The target was a thioesterase from Actinomycetes.

Target sequence: MALFKSKPVASKNELALRSTLVGKAWLRLGGTLLGRIAFSAAFALKAPYFATITPYVRKVEPGRAEISAPSWFFTHNHIGTFHAIASCNAAEAAMGLVMEASTPSTHRWLPKGMTVNYLKIVKGGVRATASLPENFDFSAITEGTDVPVAISIIDAEGNEVVNGTITTWVSPKPPRG

Starting minibinder sequence: GNPLELPDDEVNEIKDNLGIPLVTFYLYVFLRAGMISDEQLARIEERAKDKPLAKFFIDLYKQ

The predicted pose of the binder on its target:
Amino acid sequence: MALFKSKPVASKNELALRSTLVGKAWLRLGGTLLGRIAFSAAFALKAPYFATITPYVRKVEPGRAEISAPSWFFTHNHIGTFHAIASCNAAEAAMGLVMEASTPSTHRWLPKGMTVNYLKIVKGGVRATASLPENFDFSAITEGTDVPVAISIIDAEGNEVVNGTITTWVSPKPPRG
Amino acid sequence: GNPLELPDDEVNEIKDNLGIPLVTFYLYVFLRAGMISDEQLARIEERAKDKPLAKFFIDLYKQ
Repeated sequence: MALFKSKPVASKNELALRSTLVGKAWLRLGGTLLGRIAFSAAFALKAPYFATITPYVRKVEPGRAEISAPSWFFTHNHIGTFHAIASCNAAEAAMGLVMEASTPSTHRWLPKGMTVNYLKIVKGGVRATASLPENFDFSAITEGTDVPVAISIIDAEGNEVVNGTITTWVSPKPPRG
Repeated sequence: GNPLELPDDEVNEIKDNLGIPLVTFYLYVFLRAGMISDEQLARIEERAKDKPLAKFFIDLYKQ
């Protein structure tokens, strides 16, 4: 151990992220722009449907994830505005990340439903945020339970252009034995 | 301002790594995502003068 350099104390966020495969990958890669680019490319390769929005994963925290998506050929309708379904793709990608980073190995999750509101026409790129409820505690879940993931998408002017909720179904894994 | 915009230290990471094709592709992604200001792009263009792939993506964005 180096006497002139103390080891950082792991934050609560760091400890929580260490509990999942996705969270560990983010701790390794998410501290620099180059690492976030590598993480985003790997994410798109593992989940190729999300590659159509060419995601950039900006942030992964316990209970929160942010993904940017560009305005280009694959995300446009024919008049040059951001396609409504591409927005839903970005929301789903953000939800998948937050749930994979946050759900402990003792539990499993599935998407169950999605409600979205299209608030404003989107002409450029966006940032999608997916959030679990504040201070959410998976250990309190002893049977299958609906868990809402809040979705918010903003444009370059800071306007919320889409909001909604993705309902997930979270349940304990069966006991070993 | 623009809440999507990259901070200048991250723009510097792009500038310093324009020889890496994946970084150059993500430059285009960031441009199309509204994450790079006009002032930031001007600084990237200075570094991109001798980088043909970066110039290609910047030109593609400007069309």

All structures and changes in binding described here were predicted by computation, and none was checked by measurement.

Round 1 tried P3W+F30I+M35R, and the result was a large predicted loss. In the binder's N-terminal loop, Pro3 had made a backbone hydrogen bond to the target's Arg127, which Trp3 did not keep. On helix 2, Phe30 had packed against the target's Leu33, Ile37 and Tyr56, whereas the smaller Ile reached only Tyr56. Just past that helix, Arg35 traded methionine's packing on target Tyr56 and Ser68 for a salt bridge with Glu157, which apparently could not make up for the rest.

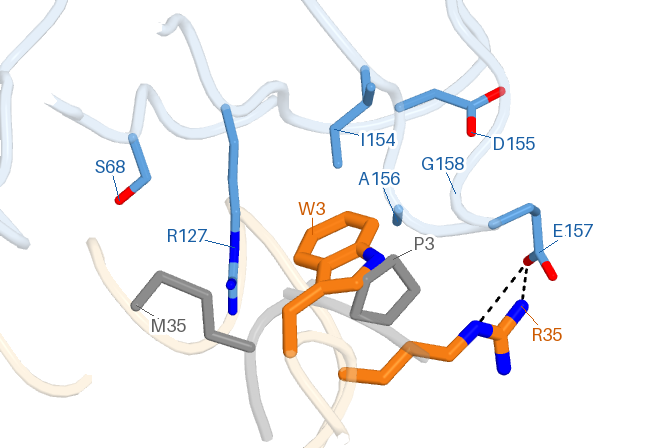
P3W and M35R near target Ser68, Arg127 and Glu157, with old side chains in gray, new ones in orange and target residues in blue. Dashes in these pictures mark polar contacts in a single prediction; the discussion ignores those that don't recur across predictions.

Round 2, L4Q+E10S+A33M, also had a strongly negative predicted effect against the starting design. The binder's Leu4 had nestled among target Val126, Arg127, Ile154, Asp155 and Ala156, a surface that polar Gln only grazed. On helix 1, Ser10 replaced glutamate's salt bridges to target Arg36 and Arg58 with a hydrogen bond to Arg36. Met33, at the end of helix 2, touched more of the target than alanine had, so the damage more likely came from the other mutations.

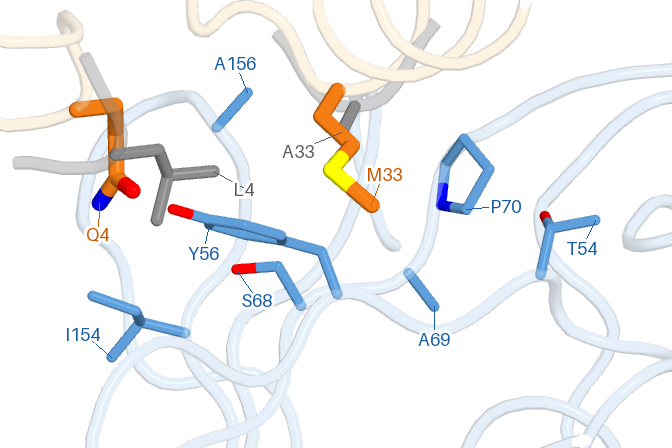
L4Q and A33M with target Tyr56, Ser68, Pro70, Ile154 and Ala156.

In round 3, N2I+L6H+Y26V brought a large predicted loss. The variant could not be placed reliably on the target. In the starting design, loop residues Asn2 and Leu6 had rested on target Ala156 and Leu33, respectively. Tyr26 on helix 2 had lain against target Ile37, Ser40 and Tyr56 and hydrogen-bonded to the backbone of Pro55. Valine has neither that reach nor a hydroxyl, making it a plausible culprit.

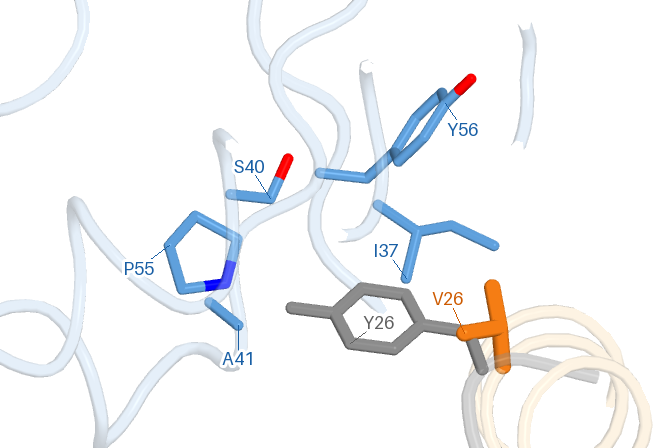
Y26V laid onto the earlier pose, near target Ile37, Ser40, Pro55 and Tyr56.

Round 4 tested L4F+F25R+R32K with essentially no predicted change, so the starting design remained the running best. Phe4 covered the same target residues as leucine, though without its backbone hydrogen bond to Arg127. On helix 2, Arg25 kept little of phenylalanine's contact with target Thr54, while Lys32 preserved the backbone pairing with target Ser71 and packed on Pro70 and Trp72. All three seemed tolerable, although opposing effects could have cancelled.

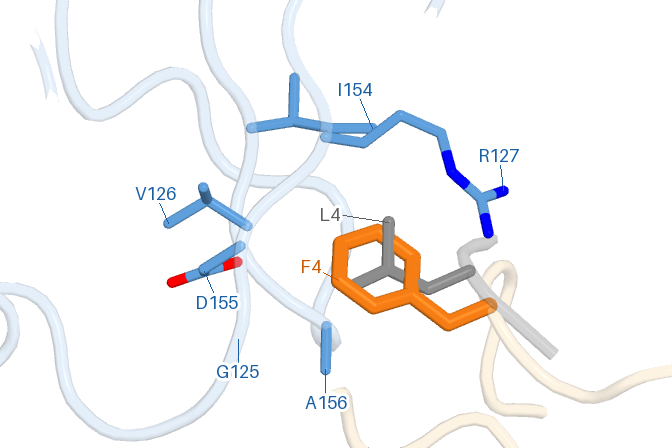
L4F beside target Val126, Arg127, Ile154, Asp155 and Ala156.

A large predicted loss followed L4M+P7W in round 5. No dependable binding mode emerged, so there were no new contacts to inspect. The binder's Pro7 had only brushed target Arg58, but its ring restricts the backbone. Removing it while giving position 4 a more flexible side chain may have loosened the N-terminal loop, or the bulky tryptophan may have been hard to accommodate.

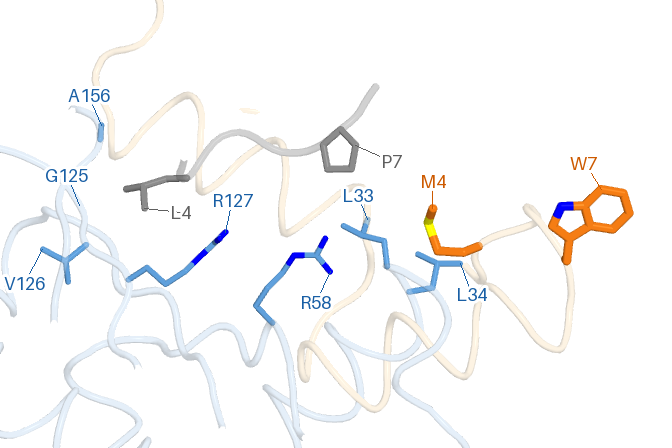
L4M and P7W laid onto the earlier pose, near target Leu33, Arg58, Val126 and Arg127.

Round 6 tried L4M+F30M+R32E, and the predicted effect was negative. Met4 lost leucine's contact with target Ile154, and its backbone bonded to Arg58 instead of Arg127. Met30 touched the same target residues as phenylalanine, though a flexible chain may fill that space less well than a ring. Glu32 kept the backbone pairing with target Ser71 but lost arginine's additional hydrogen bond there. The binder's Glu10 also lost its salt bridge to target Arg58.

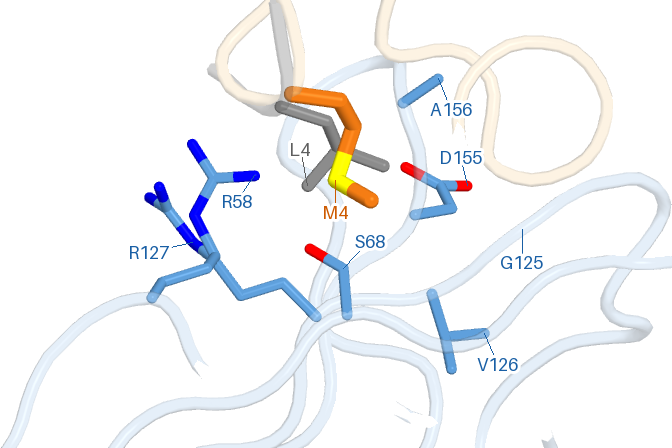
L4M with target Arg58, Val126, Arg127, Asp155 and Ala156.

For I14W+F30Y+R32V in round 7, the predicted loss was large. The complex was too uncertain to read. Ile14 on helix 1 had packed against target Leu33, where tryptophan might have been too bulky. Tyr30 added a hydroxyl at a largely hydrophobic contact, and valine, a poor helix former, could have disturbed the binder's backbone pairing with target Ser71.

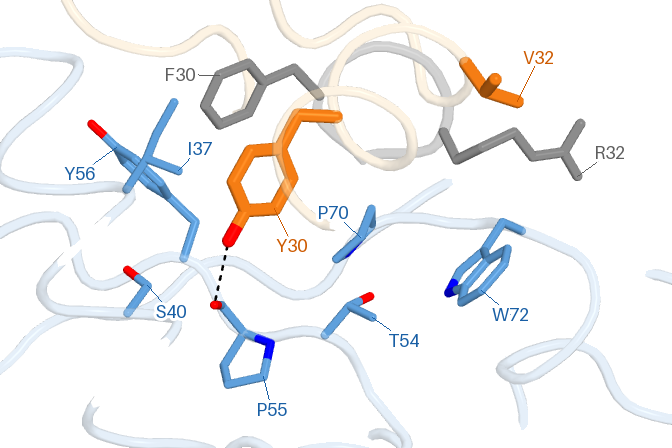
F30Y and R32V with target Ile37, Tyr56, Pro70 and Trp72.

Round 8, E10Q+F30V, likewise came out as a large predicted loss. Again there was no trustworthy placement. Gln10 lacked the charge that had paired with target Arg36 and Arg58, and Val30 was probably too short to span target Leu33, Ile37 and Tyr56. Both helices may thus have lost their hold on the same region.

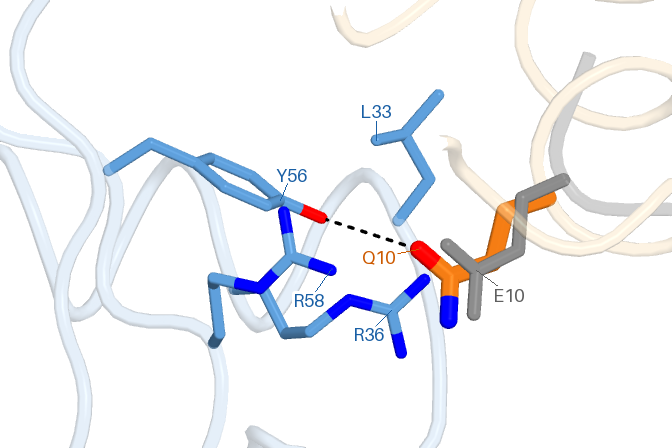
E10Q near target Leu33, Arg36, Tyr56 and Arg58.

Round 9 tried E10D+I14L, giving a predicted gain and a new running best. The shorter Asp10 kept the salt bridge to target Arg36 but not Arg58, which now bonded to the backbone of binder Leu4. Leu14 still packed on target Leu33, and binder Glu13 gained contact with target Leu34, although Leu6 lost its contact. Keeping the acid while seating helix 1 a little differently may have helped, but neither mutation was tested alone.

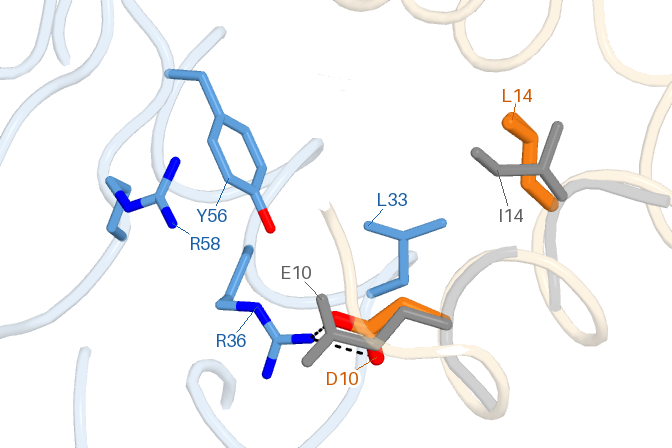
E10D and I14L with target Leu33, Arg36, Tyr56 and Arg58.

In round 10, the predicted effect of G1M+F30Q on this new design was strongly negative. At the binder's N-terminus, glycine had skimmed target Ala156, and methionine found no lasting partner. Gln30 retained target Tyr56 but lost Leu33 and Ile37, much as isoleucine had, suggesting that a polar amide was a poor substitute for the ring. Binder Asn2 and Pro3 also lost packing.

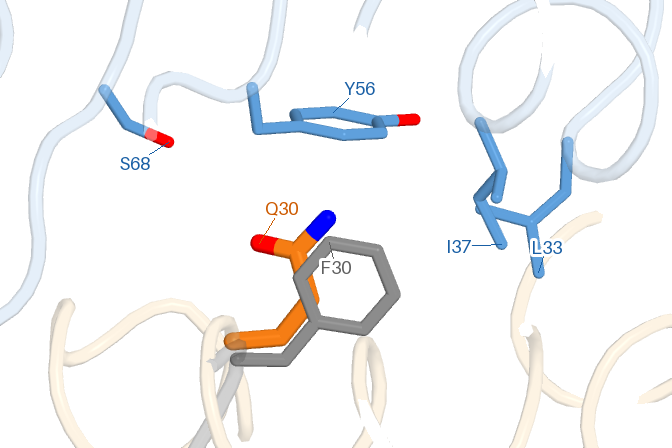
F30Q with target Leu33, Ile37, Tyr56 and Ser68.

Round 11 paired L22A+A33D, for a large predicted loss. Leu22 on helix 2 had packed against target Ile37 and Ala41, and alanine held neither. Asp33 sat against target Ala69 and Pro70, which offer no positive charge to offset the cost of shielding an acid from water. Farther away, the backbone of binder Pro3 lost its bond to target Arg127.

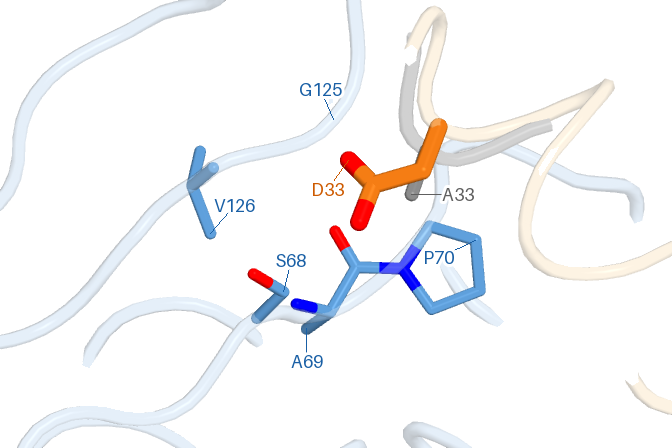
A33D near target Ser68, Ala69 and Pro70.

With Y26K+R32P in round 12, the predicted effect was strongly negative. The binder shifted on the target, and neither new residue kept a stable contact. Lys26 gave up tyrosine's packing on target Ile37, Ser40 and Tyr56. Proline has no backbone NH and tends to distort helices, so it probably disrupted the geometry that had let binder Arg32 pair with target Ser71.

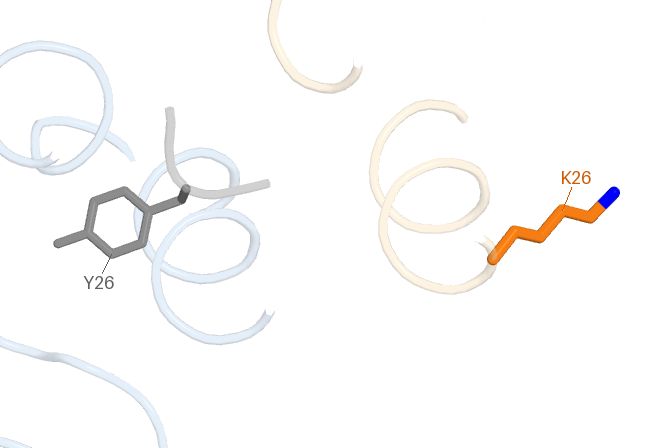
Y26K with the old binder laid onto the new pose and no target residue close enough to draw.

Round 13, N2R+V23T, produced a predicted loss. Arg2 did not hold asparagine's contact with target Ala156, and neighbouring Pro3 slipped off target Ile154. On helix 2, Thr23 still touched target Leu34, but swapping a valine methyl for a hydroxyl probably made it a poorer partner for leucine.

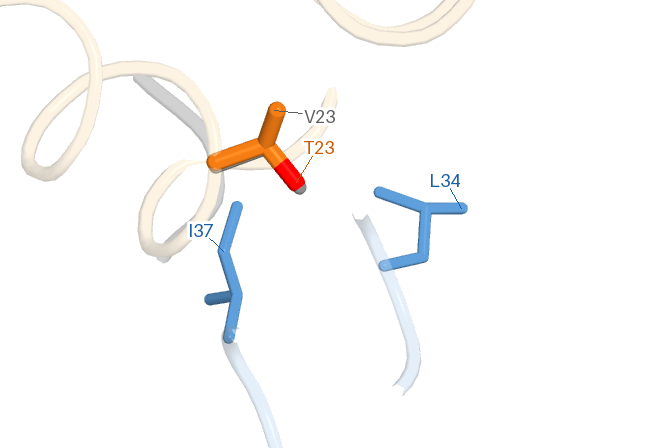
V23T beside target Leu34 and Ile37.

Round 14 tested N12D+V29L+I44V, and the predicted effect was positive, so it became the running best. On helix 2, Val29 had touched only target Pro70, whereas the longer leucine also reached Thr54 and Trp72. Binder Phe25 gained packing on that tryptophan too. Position 12 on helix 1 and position 44 on helix 3 had no sustained target contact before or after. Better hydrophobic filling by Leu29 was the likeliest explanation, though it was not isolated.

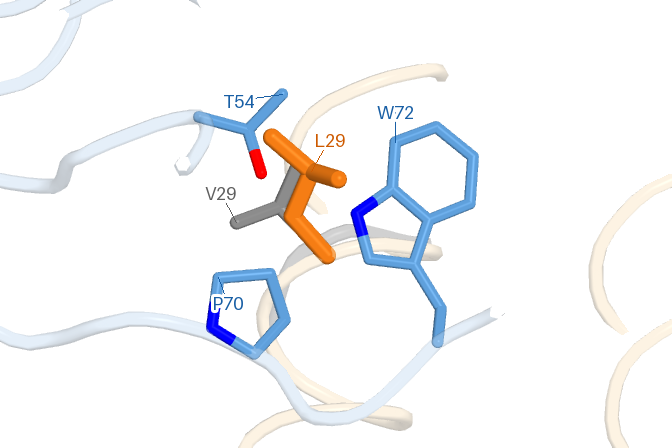
V29L with target Thr54, Pro70 and Trp72.

Against that design, N2L+L14M+R32F gave a large predicted loss in round 15. Met14 still touched target Leu33, and Phe32 kept the packing on target Trp72 and the backbone pairing with Ser71, losing arginine's extra hydrogen bond. The bigger visible change was in the binder's N-terminal loop. Leu2 left target Ala156, and Pro3 lost its backbone bonds to target Arg58 and Arg127, along with its packing on Ile154.

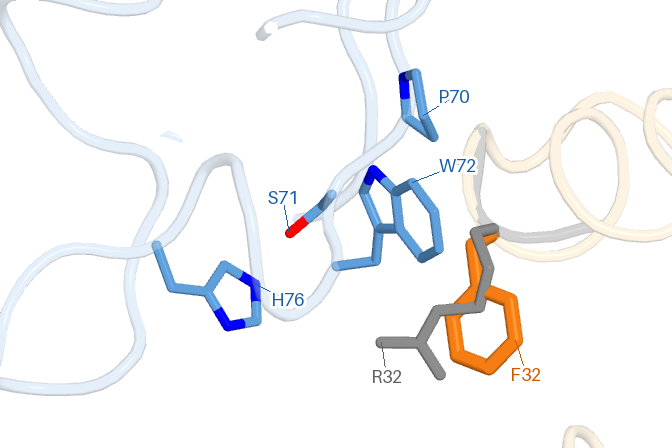
R32F near target Pro70, Ser71, Trp72 and His76.

Round 16 tried E13Q+F25Q+R32A, with a negative predicted effect. On helix 1, Gln13 preserved glutamate's hydrogen bonds to the backbone of target Leu33 and Leu34 but lost contact with Thr32. Binder Phe25 and Arg32 had both packed on target Trp72, and neither replacement did, although Ala32 still paired with Ser71 through its backbone. Uncovering that tryptophan may have been the main cost.

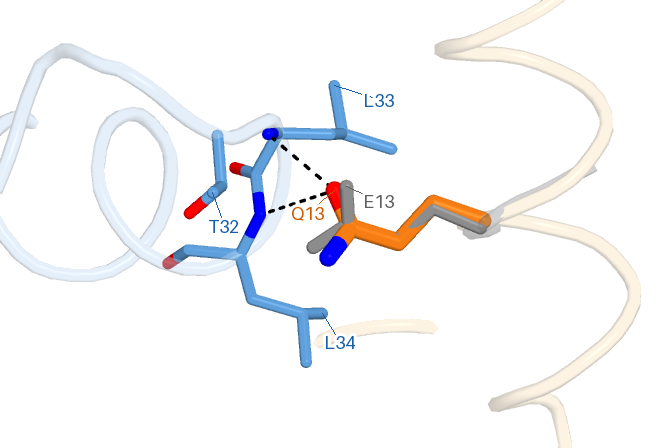
E13Q beside target Thr32, Leu33 and Leu34.

In round 17, E13P+L22K led to a large predicted loss. The binder had no credible position on the target. Proline could not reproduce the side-chain hydrogen bonds of Glu13 and probably kinked helix 1. Lys22 put a charge where leucine had met target Ile37 and Ala41. Either could have been enough.

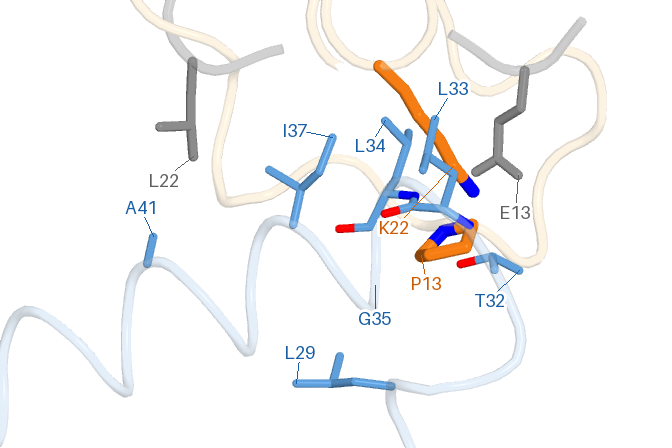
E13P and L22K laid onto the earlier pose, near target Leu33, Leu34, Ile37 and Ala41.

Round 18 tried P7T+K15M, yielding a predicted gain, and both mutations were kept. Neither position 7, in the loop before helix 1, nor position 15, within it, held a lasting target contact before or after. The contacts therefore did not explain the result, and an effect on the binder's own shape or stability was only a possibility.

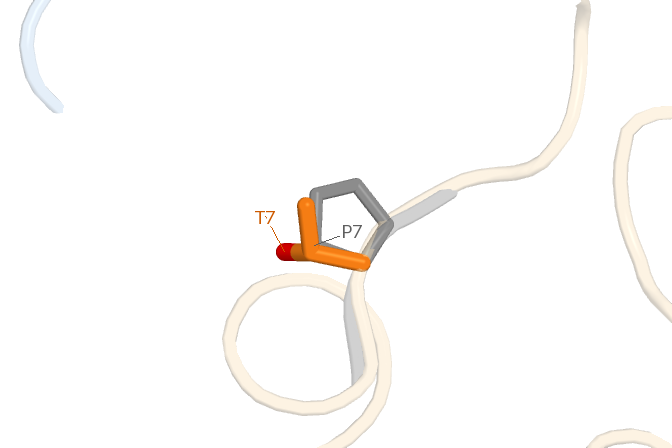
P7T, with no target residue close enough to draw.

That design was the overall best, carrying P7T+E10D+N12D+I14L+K15M+V29L+I44V, with a large predicted gain over the start and a confidently modelled interface.

Final sequence: GNPLELTDDDVDELMDNLGIPLVTFYLYLFLRAGMISDEQLARVEERAKDKPLAKFFIDLYKQ

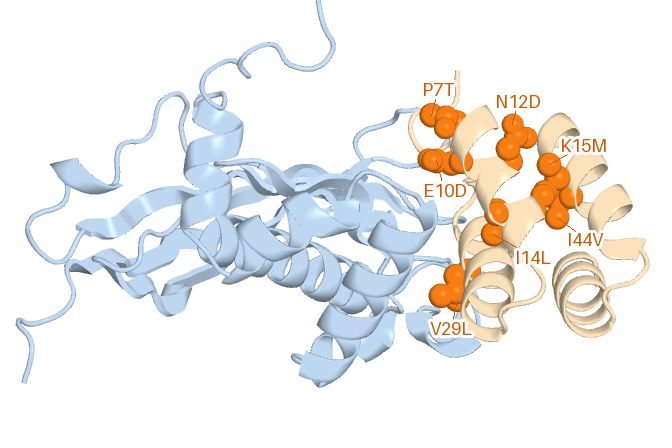
The final complex, with the target in pale blue, the binder in pale orange and side chains that differ from the start as orange spheres.

Since mutations always came in groups, the preferences at single positions are inferences. Above all, the predictions favored a hydrophobic face on the binder's helix 2: Leu22 against target Ile37 and Ala41, aromatic Tyr26 and Phe30 over target Ile37 and Tyr56, and Leu29 among target Thr54, Pro70 and Trp72. Every variant replacing binder Leu22, Tyr26 or Phe30 was a predicted loss. At the end of that helix, they favored long, basic Arg or Lys at position 32, paired through its backbone with target Ser71, and retaining the small Ala33.

On helix 1, the predictions favored an acid at position 10 facing target Arg36, Glu13 bonding to the backbone of target Leu33 and Leu34, and Leu14 packed on target Leu33. In the binder's N-terminal loop, they favored keeping Asn2 and Pro3, with Leu or Phe at position 4 against target Val126, Arg127 and Ile154. They disfavored shrinking the central hydrophobic side chains or making them polar, removing the charge at position 10, and putting proline into either contacting helix.